The target is a SnoaL-like domain-containing protein from Pelagibacterium.

Target sequence: MKTKITLSGECGNSPKNAFAEKVAVAVLTSDAEMLTQTLTGDCVVAFPDGREARGVEAALAAIAELGAAPEALTITHAITHGRVGAVNGTLVRAGKSVGFAFFLDFKNAKADSIAAIRLYRD

Starting nanobody sequence: QVKLQQSGGGLVQPGGSLRLSCAASESLPNIYSMGWYRQAPGNQRELVATIKSSGNINYADSVKGRFTISRDNAKNTVYLQMNNLEPGDTAVYYCNLRPWRSPREMELYWGQGTQVTVSS

Predicted structure:
């Protein structure tokens, strides 16, 4: 099984933008190792259907329930400002292309860990 | 088409050992990470172990001290040595590989799954 992942190409010299991009990829491909290293212990992840997962274990479980890895994942934009990040793009699953967006709250201005994620999806 | 071939699973008694293997059907360049995940019936897929190209290794708390991940870069193969197996280790085990194709493009490959059953 293979997922083709295309990054934005706009995160050049911005480590925070690149980090936000990597987090979005990790969520959409269920990269539990990256997410375990990145989410704070009291993190909150909110999903388009209104569910919220609190804490790392619950967040990983709920992210895994988003379904199988997509056939393709394209990041269009990844931007950050202060303690907030936003990432958007498209993914293909079961032959259907859908748009997505994330808002990310960093624990602090260094943007080395994620306190909250809010996922939007078409 | 690249495929990940998994082997080494099976039935074992509690306290036993198994070694899982996962090999790419052809050479994959610039592999960033390799890993093992598992999924028991009725549960979600969970991390077991990962190893990055840097040599950094991460284990799930539930397997630390009992499982050992290793890789053979020349063969694009990742291994999982599982010792002191417990009934809670019963699951389908999946490997994955994350190669970079270019600075803006990576791929994620999953193996087909290997059943591990620990029962008395």
């Amino acid at each position: 099984m293979k997922t083709k992942i295309t990054l934005s190409g706009e995160c050049g010299n911005s480590p925070k933008n690149a980090f936000a991009e990597k987090v979005a990829v990790a969520v959409l491909t269920s990269d539990a190792e990256m997410l375990t290293q990145t989410l704070t212990g009291d993190c909150v992840v909110a999903f388009p259907d209104g569910r919220e997962a609190r804490g790392v274990e619950a967040a990983l479980a709920a992210i895994a329930e988003l379904g199988a890895a997509p056939e393709a994942l394209t990041i269009t934009h990844a931007i950050t400002h202060g303690r907030v990040g936003a990432v958007n793009g498209t993914l293909v699953r079961a032959g259907k292309s859908v748009g997505f967006a994330f808002f990310l709250d960093f624990k602090n201005a260094k943007a080395d860990s994620i306190a909250a994620i809010r996922l939007y999806r078409d | 088409q690249v495929k990940l071939q998994q082997s080494g699973g099976g039935l074992v008694q509690p306290g036993g050992s198994l070694r899982l293997s996962c090999a790419a059907s052809e050479s994959l360049p610039n592999i960033y990470s390799m890993g093992w995940y598992r999924q028991a019936p009725g549960n979600q897929r969970e991390l077991v172990a990962t190893i990055k190209s840097s040599g950094n290794i991460n284990y799930a708390d539930s397997v630390k001290g009992r499982f050992t991940i290793s890789r053979d870069n020349a063969k694009n193969t990742v291994y999982l040595q599982m010792n002191n197996l417990e009934p809670g280790d019963t699951a389908v085990y999946y490997c994955n590989l994350r190669p970079w194709r270019s600075p803006r493009e990576m791929e994620l490959y999953w193996g087909q799954g290997t059943q591990v059953t620990v029962s008395s």

All structures here are computed, and every verdict on binding is a prediction rather than a measurement.

## Variant 1: K52R

The swap K52R lengthens the nanobody's Lys52 (numbered sequentially along the chain), a CDR2 residue salt-bridged to target Glu33. The variant scores far below the starting design and has no reliable binding pose. Arginine keeps the charge, so its broader tip may be the difficulty.

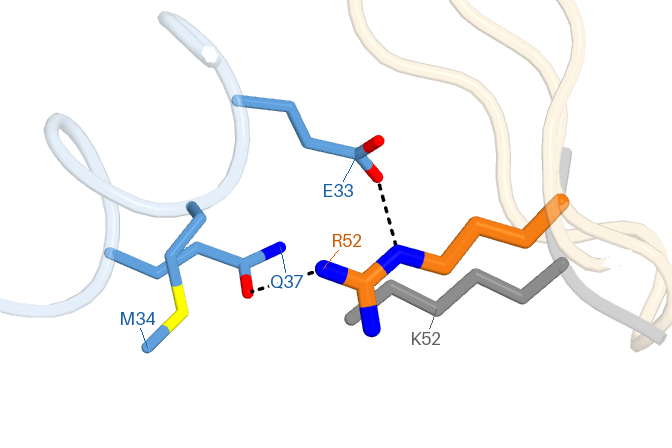
K52R beside target Glu33, Met34 and Gln37, with the old side chain gray, the new one orange and target residues blue. Here and below, any dashes link polar atoms that lie close in one sampled model; a bond that most other predictions lack is treated as absent in the text.

## Variant 2: M106T

In CDR3, Met106 pairs its backbone with target Ile5 and rests against Ile5 and Leu7. M106T brings a large predicted loss, leaving the nanobody's placement uncertain. Threonine is probably too short and polar to cover these hydrophobic residues.

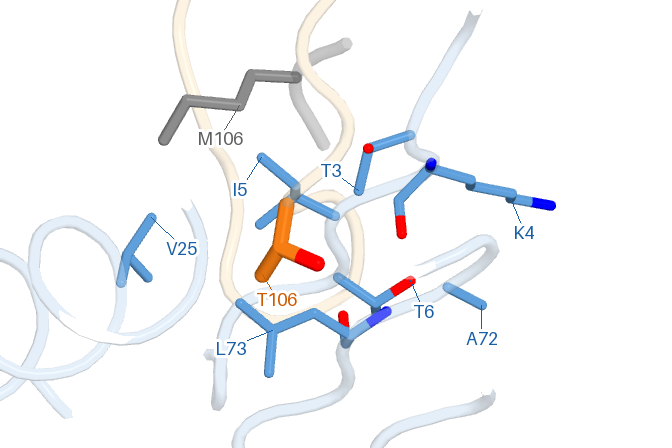
M106T overlaid on the earlier pose, near target Ile5, Thr6 and Val25.

## Variant 3: R98Q

R98Q replaces a CDR3 arginine that hydrogen-bonds to target Thr29 and lies against Asp31 in a salt bridge. The modelled interface deteriorates sharply, and no trustworthy pose emerges. A neutral glutamine cannot form that salt bridge, which likely contributes.

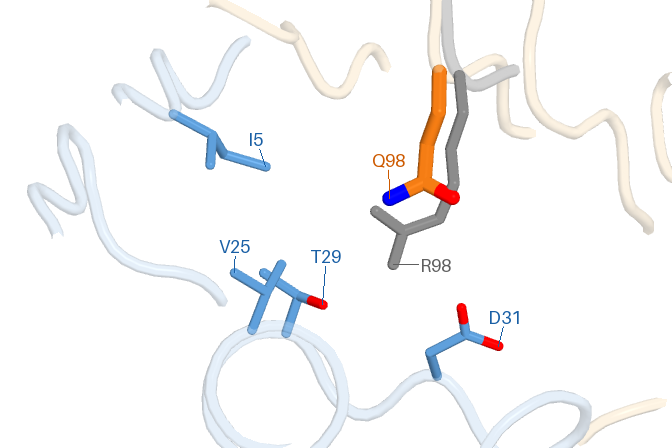
R98Q with target Ile5, Val25, Thr29 and Asp31.

## Variant 4: R98Q, R101K, E105R, Y109N

R98Q returns alongside R101K, E105R and Y109N. On the target, Arg98 holds Thr29 and Asp31, Glu105 forms a salt bridge with Lys4, and Tyr109 leans on Lys2, while Arg101 has no lasting partner. The set is predicted to diminish binding greatly. Its contacts are unresolved, and since R98Q alone is so costly, the other swaps cannot be judged.

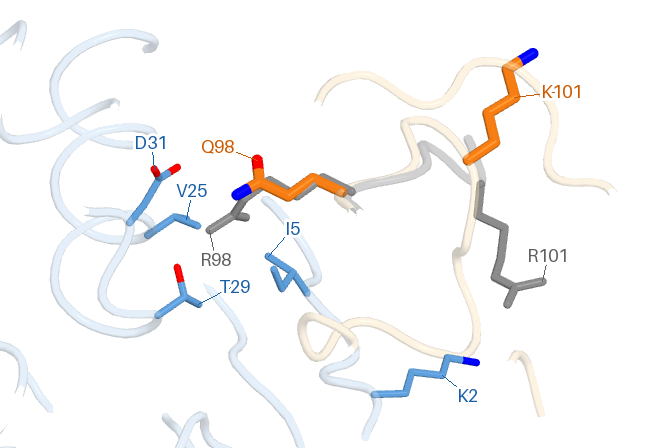
R98Q and R101K on the earlier pose, near target Lys2, Thr29 and Asp31.

## Variant 5: Y109R

Y109R changes only the CDR3 tyrosine lying against target Lys2. It is predicted to destabilize the complex severely. No dependable pose is found, plausibly because a positive charge now sits beside a lysine, where a ring offered a packing surface.

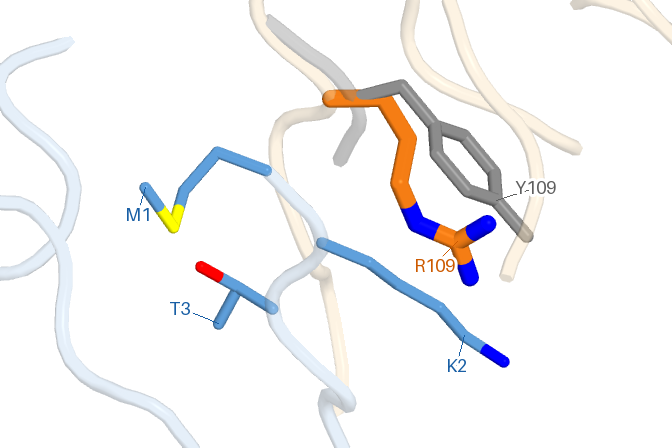
Y109R superimposed on the earlier pose, with target Met1, Lys2 and Thr3.

## Variant 6: M106Y

M106Y puts a ring in place of the methionine touching target Ile5 and Leu7. The variant scores above the start and becomes the working design.

Tyr106 keeps both contacts and the backbone bond to Ile5. Elsewhere, the nanobody's Tyr37 and Arg98 gain hydrogen bonds to the target backbone at Ser30 and Thr29, respectively, and its Leu47 meets target Ala32. Its Trp100 leaves target Leu7, and Arg104 loses a bond to target Ser8. With the partners of position 106 unchanged, the gain may come from a small resettling of the interface.

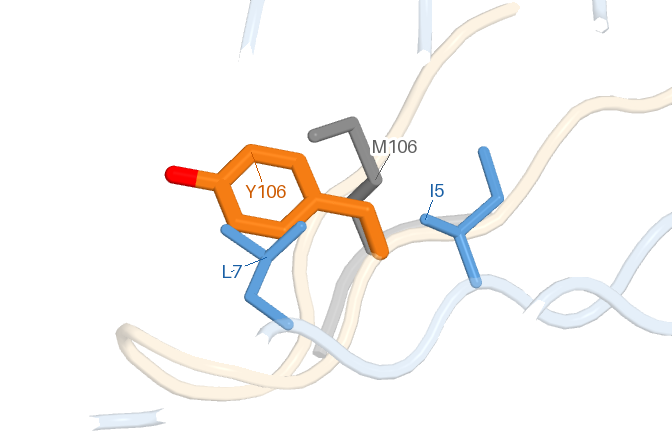
M106Y next to target Ile5 and Leu7.

## Variant 7: Y106H

Y106H exchanges the new tyrosine, which covers target Ile5 and Leu7, for another ring. The result is a large predicted loss, with no well-defined docking. Histidine is smaller and more polar, suggesting that this site needs hydrophobic bulk more than aromaticity.

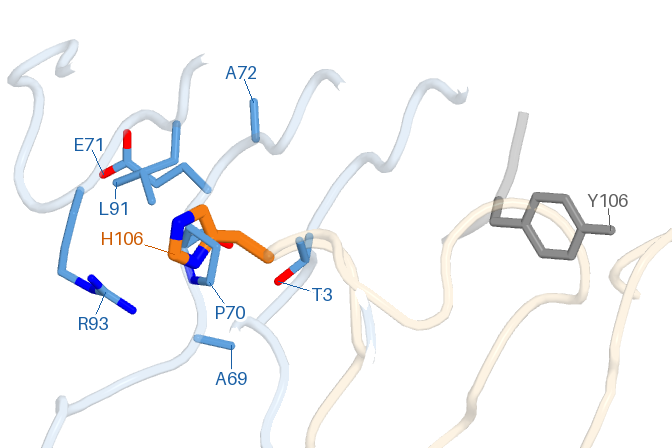
Y106H laid onto the earlier pose, with target Thr3, Ala69, Pro70 and Glu71.

## Variant 8: N58F

Asn58 in CDR2 touches target Glu33, and N58F makes it aromatic. This swap is predicted to boost binding and joins M106Y in the working design. Phe58 stays on Glu33 and also reaches target Thr36, so its broad face probably covers more of that helix.

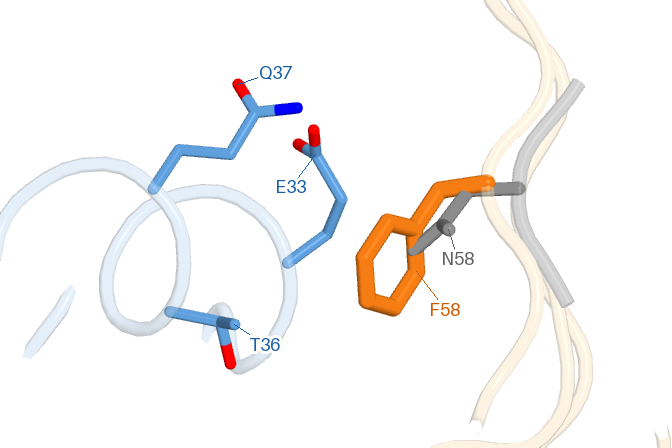
N58F alongside target Glu33, Thr36 and Gln37.

## Variant 9: F58K, R104M, Y106K, Y109A

F58K, Y106K and Y109A remove the rings on target Glu33 and Thr36, Ile5 and Leu7, and Lys2, respectively. R104M replaces a CDR3 arginine that bonds to the backbone of target Leu7 and touches Gly9. Together they score far below the working design, and the model cannot place the nanobody reliably. Lysine at the hydrophobic site is one suspect, but no swap is isolated.

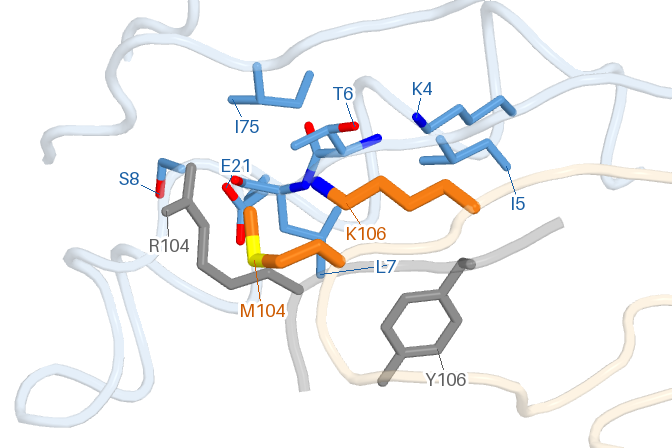
R104M and Y106K on the earlier pose, near target Ile5, Leu7 and Ser8.

## Variant 10: Y32E, I57T, E105I, L108V

Y32E in CDR1 and I57T in CDR2 alter residues without persistent target contacts. In CDR3, E105I replaces a glutamate that now only grazes target Ile5, and L108V shortens a leucine that touches target Thr3 and Thr29 and pairs backbones with Thr3. The modelled interface improves, and all four swaps enter the working design.

Ile105 lies against target Lys4 and Thr6. Val108 keeps the backbone bond and Thr29 but no longer packs against Thr3, while Glu32 and Thr57 remain without steady partners. The nanobody's Trp100 regains target Leu7, and its Tyr106 trades Leu7 for Val25. Beta-branched isoleucine and valine favor an extended backbone and may help CDR3 pair with the target strand, though the credit belongs to the set.

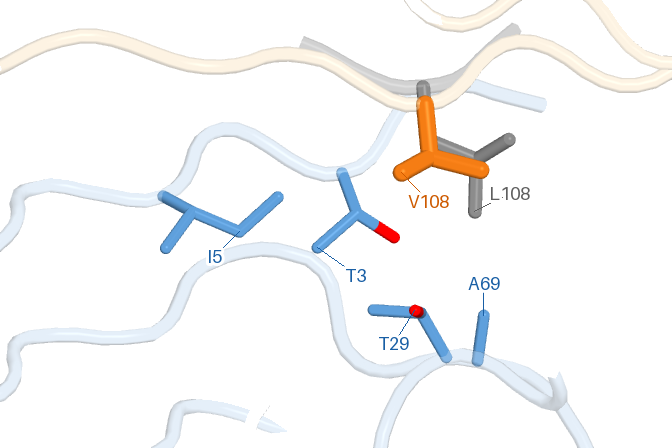
L108V among target Thr3, Ile5, Thr29 and Ala69.

## Variant 11: Y109R

Y109R is made in the updated working design, where Tyr109 still rests on target Lys2. Again the predicted loss is large and the pose unresolved. The same result in both backgrounds supports the idea that arginine is a poor neighbor for this lysine.

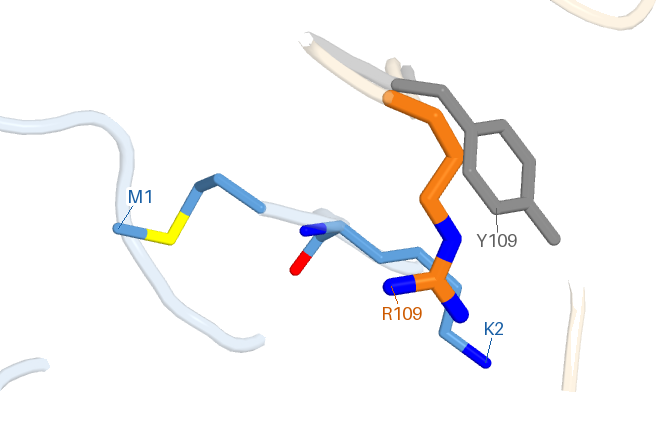
Y109R overlaid on the earlier pose, beside target Met1 and Lys2.

## Variant 12: K52R, F58L, R98T, Y109E

K52R and R98T change the salt-bridge partners of target Glu33 and Asp31. F58L replaces the ring now spanning target Glu33, Thr36 and Gln37, and Y109E the ring on target Lys2. The combination is predicted to destabilize the complex greatly and yields no credible pose. Glutamate could in principle attract Lys2, but any benefit is hidden in a set that includes the already costly K52R.

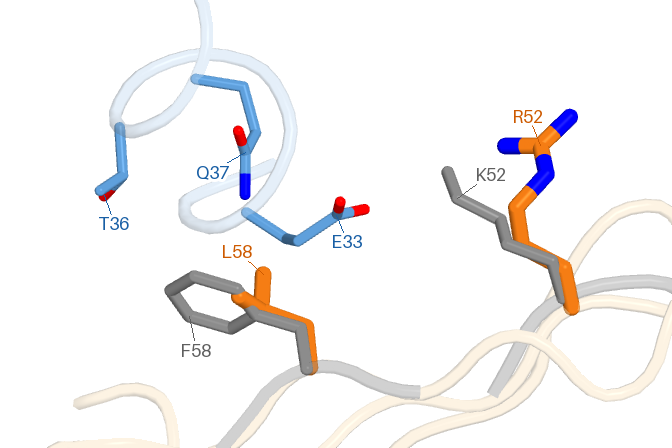
F58L and K52R on the earlier pose, with target Glu33, Thr36 and Gln37.

## Variant 13: Y106M

Y106M restores methionine where tyrosine touches target Ile5 and Val25. The variant scores about level with the working design, which retains Tyr106. Met106 keeps the backbone bond and packing with Ile5 but misses Val25. Either large, mostly nonpolar side chain appears adequate here, so tyrosine's earlier advantage may depend on its surroundings.

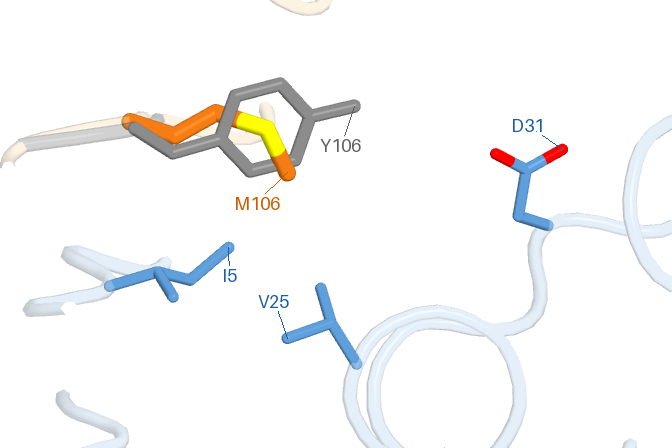
Y106M near target Ile5, Val25 and Asp31.

## Variant 14: R104K

Arg104 touches target Gly9 and bonds to the Leu7 backbone through both its main chain and its side chain. With R104K, predicted binding is essentially unchanged, and the working design keeps arginine. Lys104 preserves everything but the side-chain bond, which therefore seems dispensable.

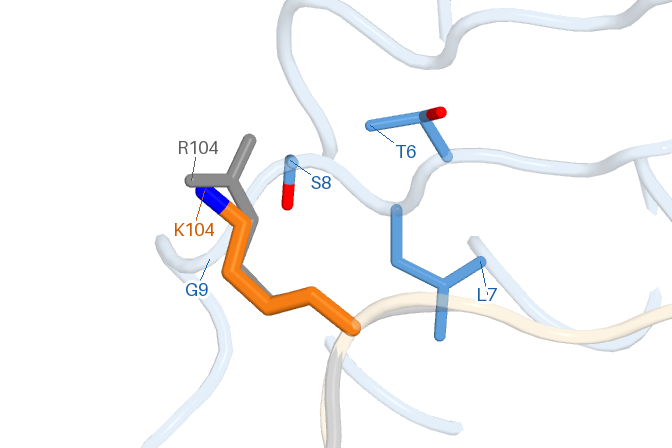
R104K along target Thr6, Leu7, Ser8 and Gly9.

## Variant 15: F58E, R104Y, E107L, V108Y

F58E replaces the ring on target Glu33, Thr36 and Gln37, and R104Y the arginine at target Leu7 and Gly9. E107L changes the salt-bridge partner of target Lys2, and V108Y the valine at target Thr3 and Thr29. The modelled interface deteriorates drastically, leaving no clear pose. Repulsion from Glu33, a missing salt bridge and crowding are all possible, but cannot be separated.

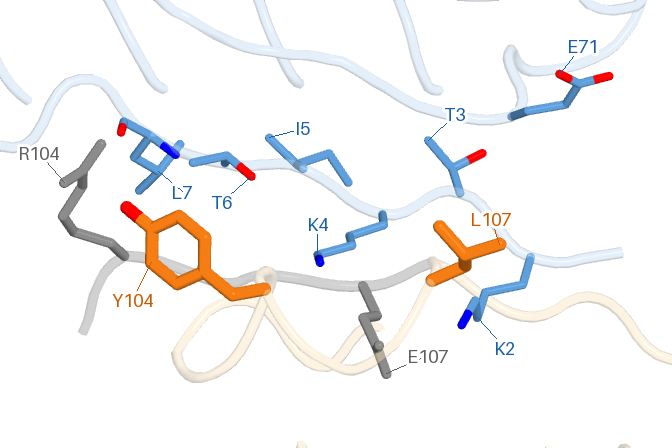
R104Y and E107L superimposed on the earlier pose, near target Lys2, Lys4 and Leu7.

## Variant 16: T50Y

T50Y enlarges a CDR2 threonine that sits against target Glu33. The variant scores far below the working design. Tyr50 keeps Glu33 and adds a hydrogen bond to target Gln37, but the nanobody's Phe58 loses target Glu33 and Thr36, and its Gln44 loses target Ala64. The new ring likely crowds Phe58 aside, costing more than the bond returns.

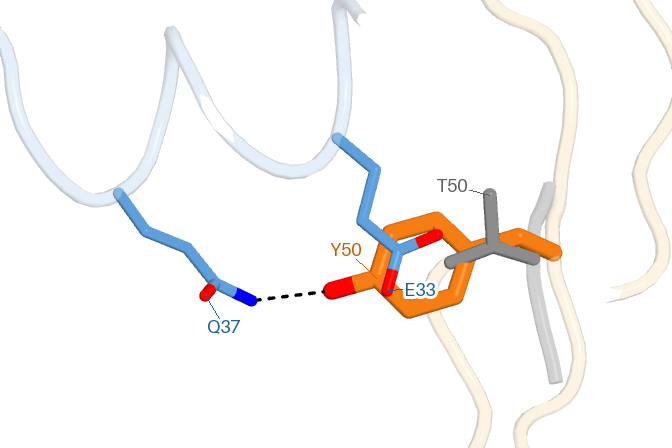
T50Y with target Glu33 and Gln37.

## Variant 17: F58V

F58V shrinks the side chain covering target Glu33, Thr36 and Gln37. It is predicted to diminish binding and is not kept. Val58 reaches only Glu33. Farther off, the nanobody's Trp100 loses target Leu7, and its Tyr106 shifts from Val25 to Leu7. Like asparagine, valine seems too short to span the helix surface.

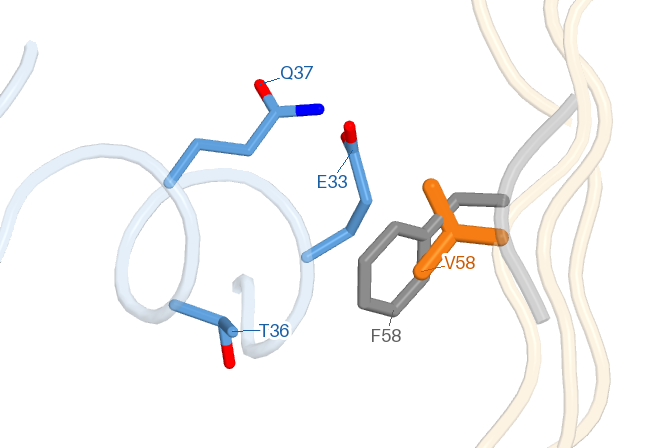
F58V beside target Glu33, Thr36 and Gln37.

## The final design

The best design is variant 10, carrying Y32E, I57T, N58F, E105I, M106Y and L108V. It scores far above the start, and its interface is predicted with confidence.

Final sequence: QVKLQQSGGGLVQPGGSLRLSCAASESLPNIESMGWYRQAPGNQRELVATIKSSGNTFYADSVKGRFTISRDNAKNTVYLQMNNLEPGDTAVYYCNLRPWRSPRIYEVYWGQGTQVTVSS

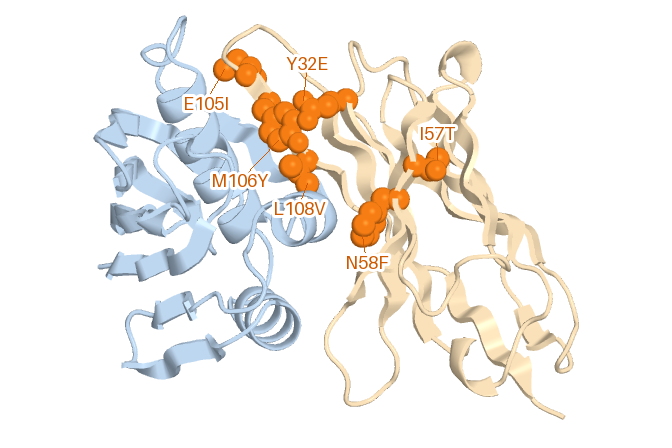
The whole final complex, with the target pale blue, the nanobody pale orange and side chains that differ from the start as orange spheres.

## What this target wants

The predictions favor a CDR3 that runs along the target's N-terminal strand, with nanobody positions 104, 106, 108 and 110 pairing backbones with target Leu7, Ile5, Thr3 and Met1. Position 106 does best with a large hydrophobic side chain, tyrosine or methionine, and 104 accepts arginine or lysine. Beta-branched residues at 105 and 108 are favored, though only as part of a group. The nanobody's Glu107 and Tyr109 meet target Lys2 with an opposite charge and a ring.

Around the target's helices, the models favor Arg98 against target Thr29 and Asp31, Lys52 against target Glu33, and a broad Phe58 with a small Thr50 nearby. The nanobody's framework residues Tyr37, Gln44 and Leu47 add contacts but remain untested.

The predictions argue against threonine or histidine at 106, glutamine at 98, arginine at 52 or 109, tyrosine at 50 and a short side chain at 58. Keeping a charge or adding a hydrogen bond appears insufficient unless the side chain also fits among its neighbors.